Reading mutations in a nanobody against an IS200-like transposase

The target is a transposase IS200-like domain-containing protein: MAGGVWVLIGRADRLLAGSGRPETSVEDYRRVWAAFGRFCDRVGVVEPVPDHIAMFLIDDGADVRALTAWQRFKRRAVTCLFAIDETGVFPGPVRTKKQSGVPAQFAGEFGLRSA

The starting nanobody, numbered sequentially along its chain, is: QVQLVESGGGLVQAGGSLRLSCAASGLTSRDYLAGWFRQAPGKEREFVAAISVDGITVYADSVKGRFTISRDNSKNTQYLQMNSLKPEDTAVYYCAALQEDEDDPDDFKAYWGQGTQVTVSS

The predicted pose of the binder on its target:
């Protein structure tokens, strides 16, 4: 991928800004993406691949056997970067498999509801 | 079905070295995060080291500079070279393979080995 992780984050941010989503949702995405970009810089990732999602969460202290709701959002937010890279559009809401554990500020973003 | 098989554990004196191996079978893709975790008696399983398919590594602070993770993607095998071992490194070591699971929005697809005992005597 040309341009690296920060170019991709910049594209994602522009799509997010035009999405009409609530400001709290926008800020949560931006915070996670910035943290992911800083992680990539620290470990030497220029062009991220899906492996780096789990690595980012582990580095941030996640137990991969028991992700928190916030960590699940982090995973989905970084996954959005890969989806945008592949398709050129901000992904739509995802079908929920489980509705508990997602903070209210993300619930409408992925078709999820707060428990 | 995915299987991870560890080898190379054992008893070693403090200051010594040990190399762990983990062979993976049944994975349909090499796009997985290869990792080592450990669990000492009475403690929670903790992260040790991980290596992505493209060779980027992350280490726990407690092992940085002493341990080296590597992988041979052609053999689906990962290694942990452990140098300058300390009694605090005594634990069961688990290899892992982590993948994104598009059918599970909540959790990674994680595969674990059975664990291999490493004991470091003073």
């Amino acid at each position: 991928m040309a341009g690296g992780v920060w170019v991709l984050i910049g594209r994602a941010d522009r799509l997010l800004a035009g999405s009409g989503r609530p400001e709290t949702s926008v800020e949560d995405y931006r915070r996670v993406w910035a943290a992911f970009g800083r992680f990539c810089d620290r470990v030497g990732v220029v062009e991220p691949v899906p492996d780096h999602i789990a690595m980012f969460l582990i580095d941030d202290g996640a137990d991969v056997r028991a992700l928190t709701a916030w960590q699940r959002f982090k995973r989905r937010a970084v996954t959005c970067l890969f989806a945008i890279d592949e398709t050129g559009v901000f992904p739509g809401p995802v079908r929920t498999k489980k509705q508990s554990g997602v903070p209210a500020q993300f619930a409408g973003e992925f078709g999820l509801r707060s428990a | 079905q995915v299987q991870l098989v560890e080898s190379g554990g054992g008893l070693v004196q403090a200051g010594g070295s040990l190399r762990l191996s983990c062979a993976a079978s049944g994975l349909t893709s090499r796009d997985y995060l290869a990792g080592w975790f450990r669990q000492a008696p009475g403690k929670e399983r903790e992260f040790v080291a991980a290596i992505s398919v493209d060779g980027i590594t992350v280490y726990a602070d407690s092992v940085k500079g002493r341990f080296t993770i590597s992988r041979d993607n052609s053999k689906n095998t990962q290694y942990l070279q452990m140098n300058s071992l300390k009694p605090e490194d005594t634990a069961v070591y688990y290899c892992a393979a982590l993948q994104e699971d598009e059918d599970d929005p909540d959790d990674f697809k994680a595969y674990w080995g059975q664990g291999t005992q490493v004991t470091v005597s003073s």

All structures and outcomes here are a model's predictions, and none has been measured.

The starting nanobody is the first reference, the design a mutant has to beat. E100K and P105T alter its CDR3, where E100 lies against target I53 and forms a salt bridge with target R75, and P105 makes a backbone hydrogen bond to that arginine. Is their effect on affinity enhancing, neutral or detrimental?

Prediction: Strongly detrimental. The mutant has no reliable pose. Lysine may repel the arginine that glutamate attracted, though either mutation could be responsible.

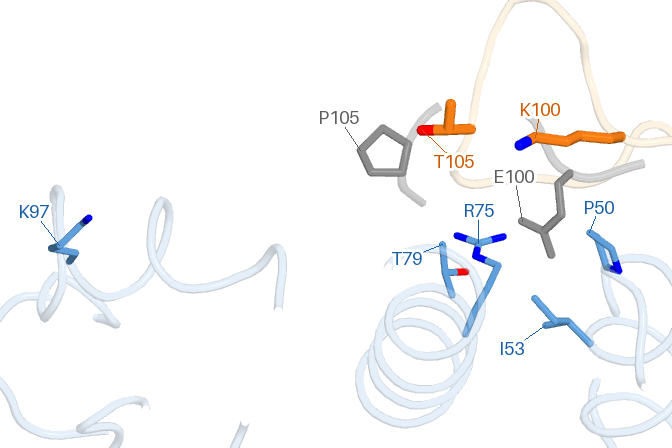
E100K and P105T near target I53 and R75, with old side chains gray, new ones orange and target residues blue. In every panel, a dashed line is a polar contact in that particular model; the description keeps to bonds found in a majority of the models.

E100Y alone replaces the same glutamate, beside target I53 and R75, with an aromatic ring. Would this mutant bind more weakly than the reference, or more strongly?

Prediction: More weakly, most likely. Its placement is uncertain, but a neutral tyrosine cannot keep the salt bridge, which may matter in this reference.

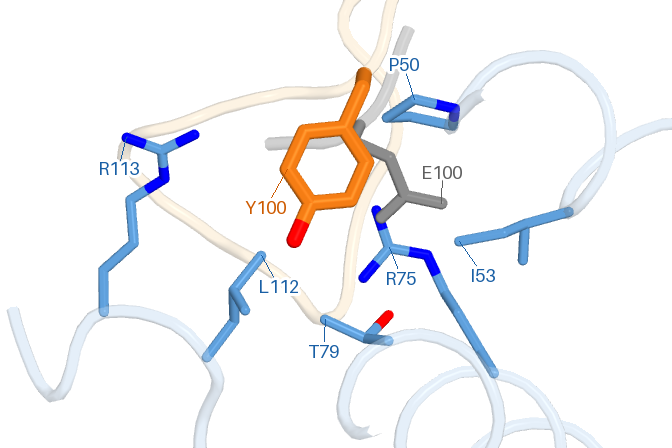
E100Y near target P50, I53 and R75.

Y32L and L33F change CDR1, where Y32 makes a backbone hydrogen bond to target D51 and L33 rests on target A54 and M55. Gain, loss or wash?

Prediction: A large loss. No dependable pose emerges. Phenylalanine may be too bulky against the target helix, but its effect cannot be separated from the removal of tyrosine.

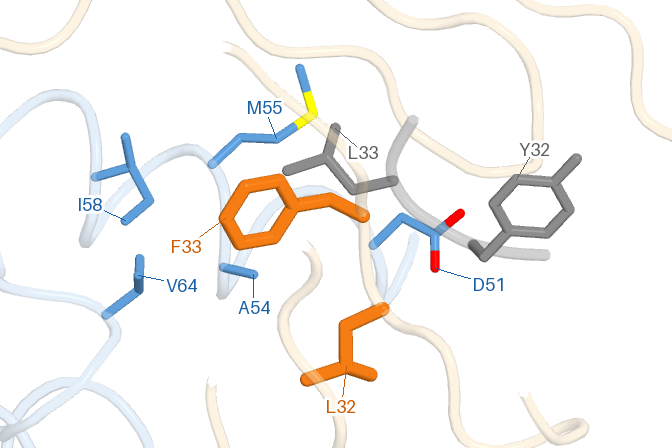
Y32L and L33F near target D51, A54 and M55.

E100P and D107L remove two CDR3 acids, which pair with target R75 and R72 respectively. Would you expect them to loosen the nanobody's hold?

Prediction: Yes, it loosens. The model cannot place this mutant with confidence. Giving up both salt bridges at once is a plausible cause.

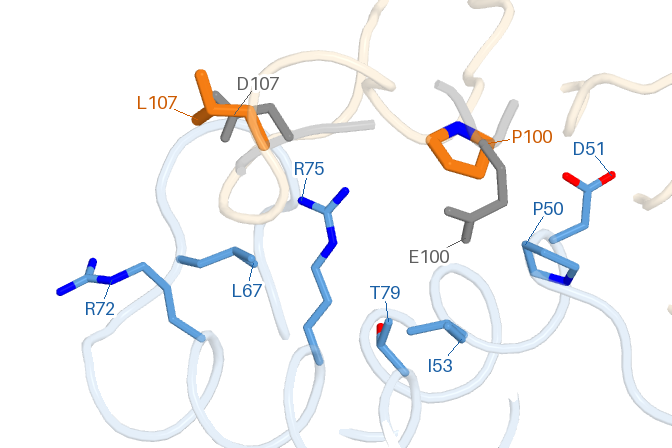
E100P and D107L near target I53, R72 and R75.

D54Q puts a longer, neutral amide in place of the CDR2 aspartate that hydrogen-bonds to target H52. How would you classify its effect on affinity: enhancing, neutral or detrimental?

Prediction: Strongly detrimental. The new contacts are uncertain. Glutamine can also form hydrogen bonds, so aspartate's shorter reach or negative charge is probably what suits the histidine.

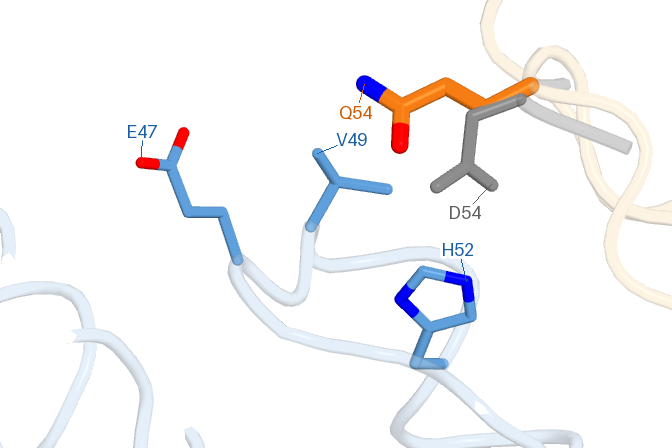
D54Q near target E47, V49 and H52.

D106Y replaces a CDR3 aspartate that leans on target R72 and makes a backbone hydrogen bond to it. Is binding weaker or stronger than in the reference?

Prediction: Much weaker, most likely. There is no trustworthy pose to inspect, but a large ring may fit poorly where this loop meets the target.

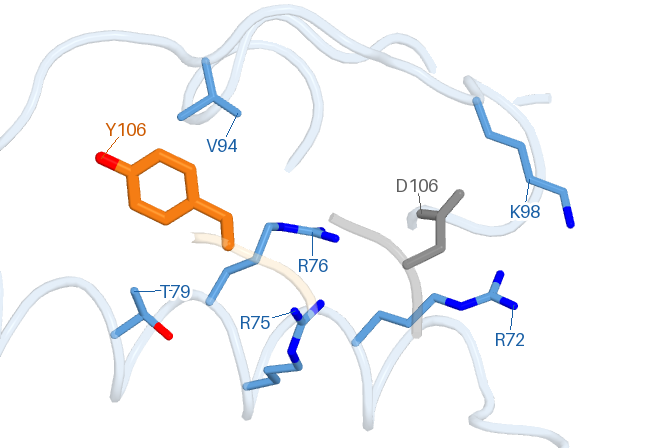
D106Y, laid onto the reference's pose, near target R72, R75 and R76.

V53S makes a CDR2 position smaller and polar. The valine touches target D51 and makes a backbone hydrogen bond to it. Is this a gain, a loss or a wash?

Prediction: A gain. Serine keeps the backbone bond and adds a hydrogen bond to target D51, whose carboxylate probably prefers a hydroxyl to a hydrocarbon. Elsewhere, binder D106 gains a salt bridge with target R76, while binder D101 loses its backbone bond to target R75. V53S joins the reference.

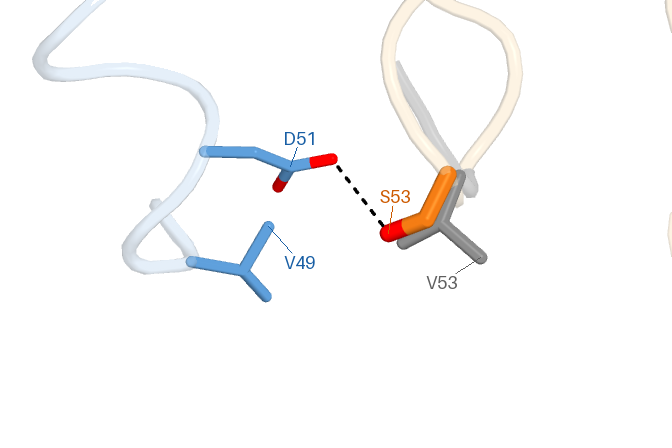
V53S near target V49 and D51.

I56L moves a branch in the CDR2 side chain nestled against target V43, V45 and M55. Would so small a change loosen the hold?

Prediction: Yes, it loosens greatly. The mutant finds no convincing pose. Both residues are hydrophobic and equal in size, which suggests that this patch is sensitive to shape.

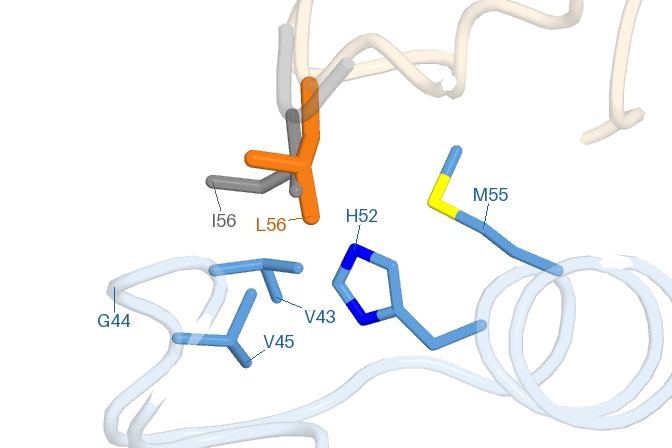
I56L near target V43, V45 and M55.

Y32D and D107H come together. Binder Y32 now only grazes target D51, while binder D107 has a salt bridge with target R72 and a backbone hydrogen bond to target R75. Is the pair enhancing, neutral or detrimental for affinity?

Prediction: Strongly detrimental. The pose is unresolved. A new acid near target D51 and a missing acid near target R72 could each hurt.

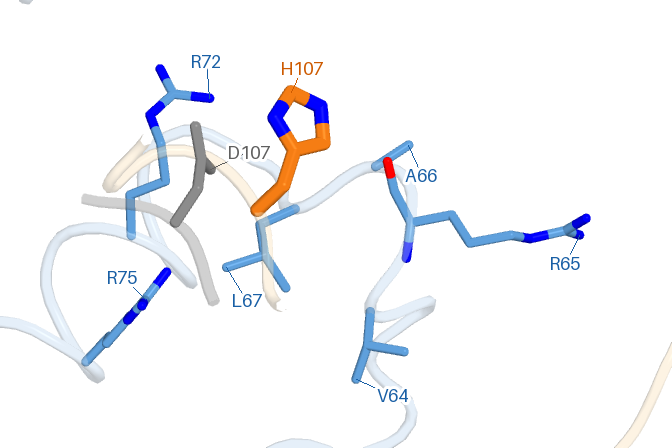
D107H near target L67, R72 and R75.

L33I swaps the CDR1 leucine on target A54 and M55 for its isomer. Would the mutant bind more weakly or more strongly?

Prediction: More weakly, most likely. Isoleucine touches the same residues, and some packing appears nearby. However, binder S52 loses its hydrogen bond to target H52, binder S53 its backbone bond to target D51, and binder F108 its contact with target I53. Branching nearer the backbone may nudge the neighboring loops.

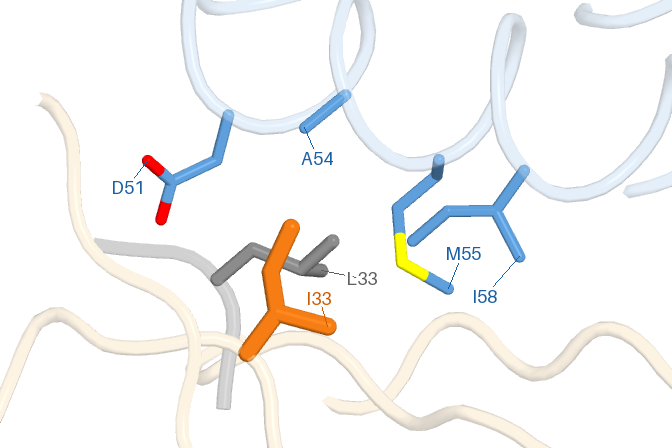
L33I near target D51, A54 and M55.

I56Y enlarges the binder residue on target V43, V45 and M55, and P105S replaces the proline with a backbone bond to target R75. Do they add up to a gain, a loss or a wash?

Prediction: A large loss. Tyrosine hydrogen-bonds to the backbone of target G44 and contacts target G44, V45, H52 and M55, while serine keeps the bond to the arginine. These contacts do not explain the result. Isoleucine's fit or proline's rigidity may be missed.

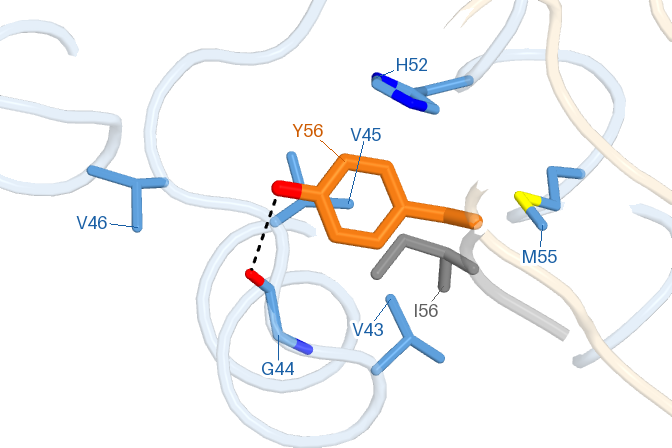
I56Y near target G44, V45, H52 and M55.

D31N neutralizes a CDR1 residue that brushes target D51, and V58I lengthens a CDR2 residue resting on target M55. Should the hold loosen?

Prediction: No, it tightens. Binder N31 remains peripheral, while the new isoleucine reaches both M55 and I58 of the target. Framework residues F37 and W112 gain contact with target V64. Fuller hydrophobic packing, less repulsion between acids, or both could account for this. The reference takes on both mutations.

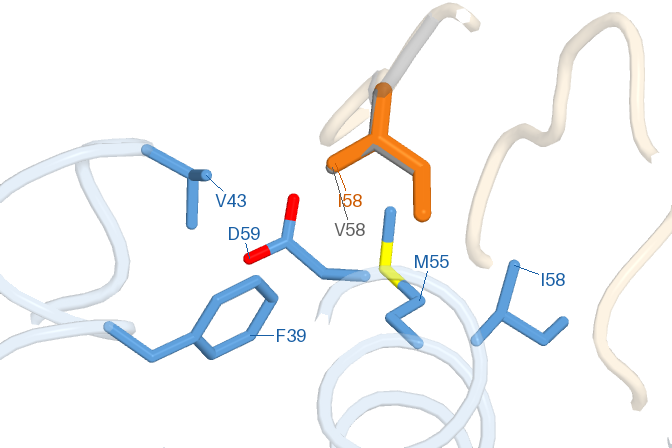
V58I near target M55 and I58, with the old binder laid onto the new pose.

G26T adds a side chain at a CDR1 position with no lasting target contact. Is the effect on affinity enhancing, neutral or detrimental?

Prediction: About neutral. Threonine makes no stable contact either, presumably because it is too far from the target. The reference keeps glycine.

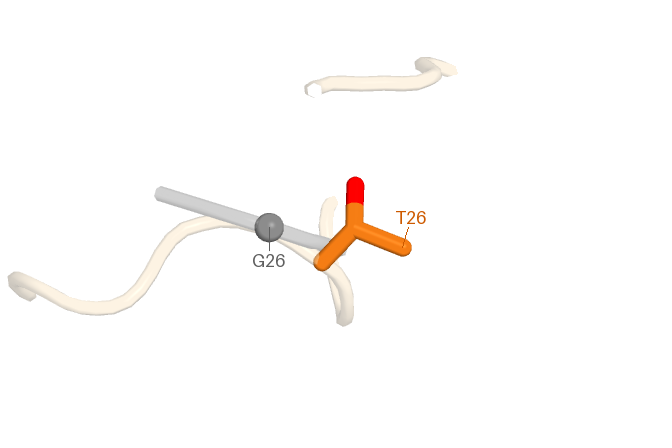
G26T, with the old binder laid onto the new pose and no target residue close enough to draw.

E100P and D106G remove two acids from CDR3. In the current reference, E100 lies against target P50, while D106 touches target R72 and forms a salt bridge with target R76. Is binding weaker or stronger?

Prediction: Stronger, most likely. The pose shifts. Binder P100 stays on target P50, and binder G106 only skims target I53, R75 and T79. Binder P105 trades its bond to target R75 for packing against target P50 and I53, and binder D107 loses its salt bridge.

Proline restricts the backbone and glycine frees it, so together they may reshape the loop toward nonpolar contacts. Both enter the reference. E100P fared worse alongside D107L, but the partner mutation differed and E100 then had a salt bridge to lose.

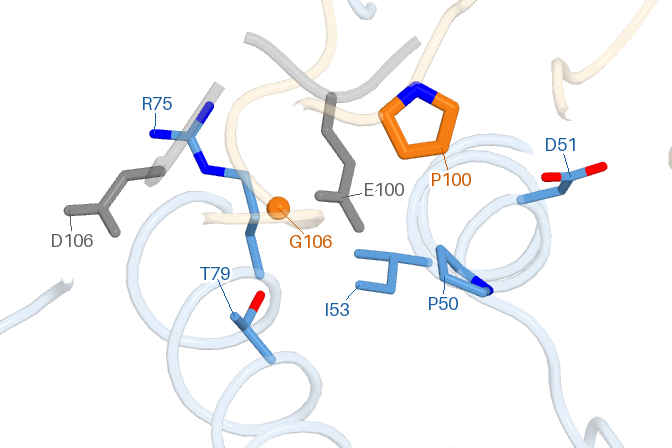
E100P and D106G near target P50, I53 and R75, with the old binder laid onto the new pose.

N31Y and G106I add bulk at two lightly engaged binder positions, the first beside target D51 and the second beside target I53, R75 and T79. Gain, loss or wash?

Prediction: A loss. Tyrosine reaches target V49, and isoleucine touches target R76 and makes a backbone bond to target R75. Other contacts with that arginine appear, but binder P100 and P105 leave target P50, and P105 also leaves target I53. The lost proline packing may outweigh the additions.

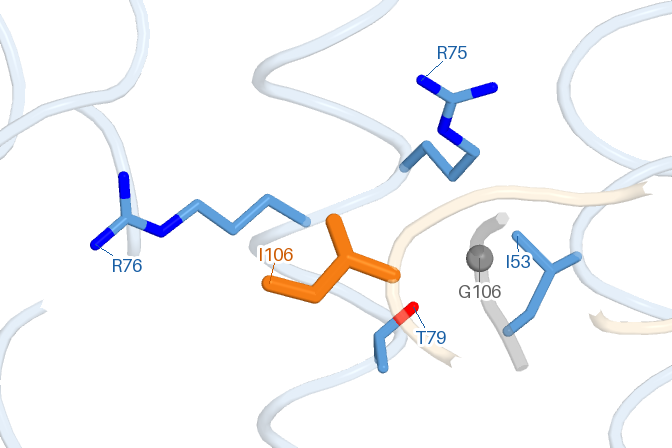
G106I near target I53, R75, R76 and T79.

I58A trims the binder side chain lying across target F39, M55, I58 and D59, while G106D restores aspartate where glycine skims target I53, R75 and T79. Would you expect a looser hold?

Prediction: Yes, far looser. The pose shifts, and alanine scarcely reaches target M55. Aspartate regains its salt bridge with target R76, but both CDR3 prolines lose target P50. The charge pair apparently cannot repay the lost packing, though neither mutation is tested alone.

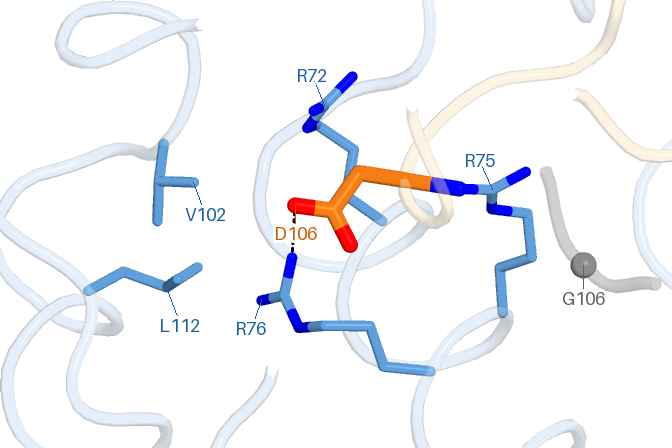
G106D near target R72, R75 and R76, with the old binder laid onto the new pose.

The best design, predicted to be far better than the start, carries D31N, V53S, V58I, E100P and D106G: QVQLVESGGGLVQAGGSLRLSCAASGLTSRNYLAGWFRQAPGKEREFVAAISSDGITIYADSVKGRFTISRDNSKNTQYLQMNSLKPEDTAVYYCAALQPDEDDPGDFKAYWGQGTQVTVSS

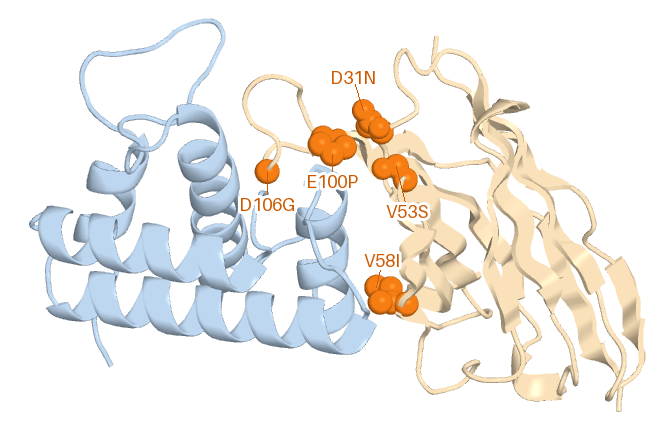
The final complex, with the target pale blue, the binder pale orange and side chains that differ from the start as orange spheres.

The predictions favor a binder with closely fitted hydrophobic side chains around target M55: leucine at 33 and isoleucine at 56 and 58. Binder F47, L98 and F108 extend this surface over target L57, I58 and V64. Beside it, short polar residues are favored, with serine at 53 for target D51 and aspartate at 54 for target H52. In CDR3, the favored combination is proline at 100 and 105, against target P50, with glycine at 106.

The predictions argue against even isomer swaps at binder positions 33 and 56, against glutamine at 54 and against bulk at 106. Shrinking position 58 also looks risky, although that evidence comes from a paired change. Salt bridges to the target's arginines appear expendable when nonpolar packing takes their place, and costly to remove otherwise.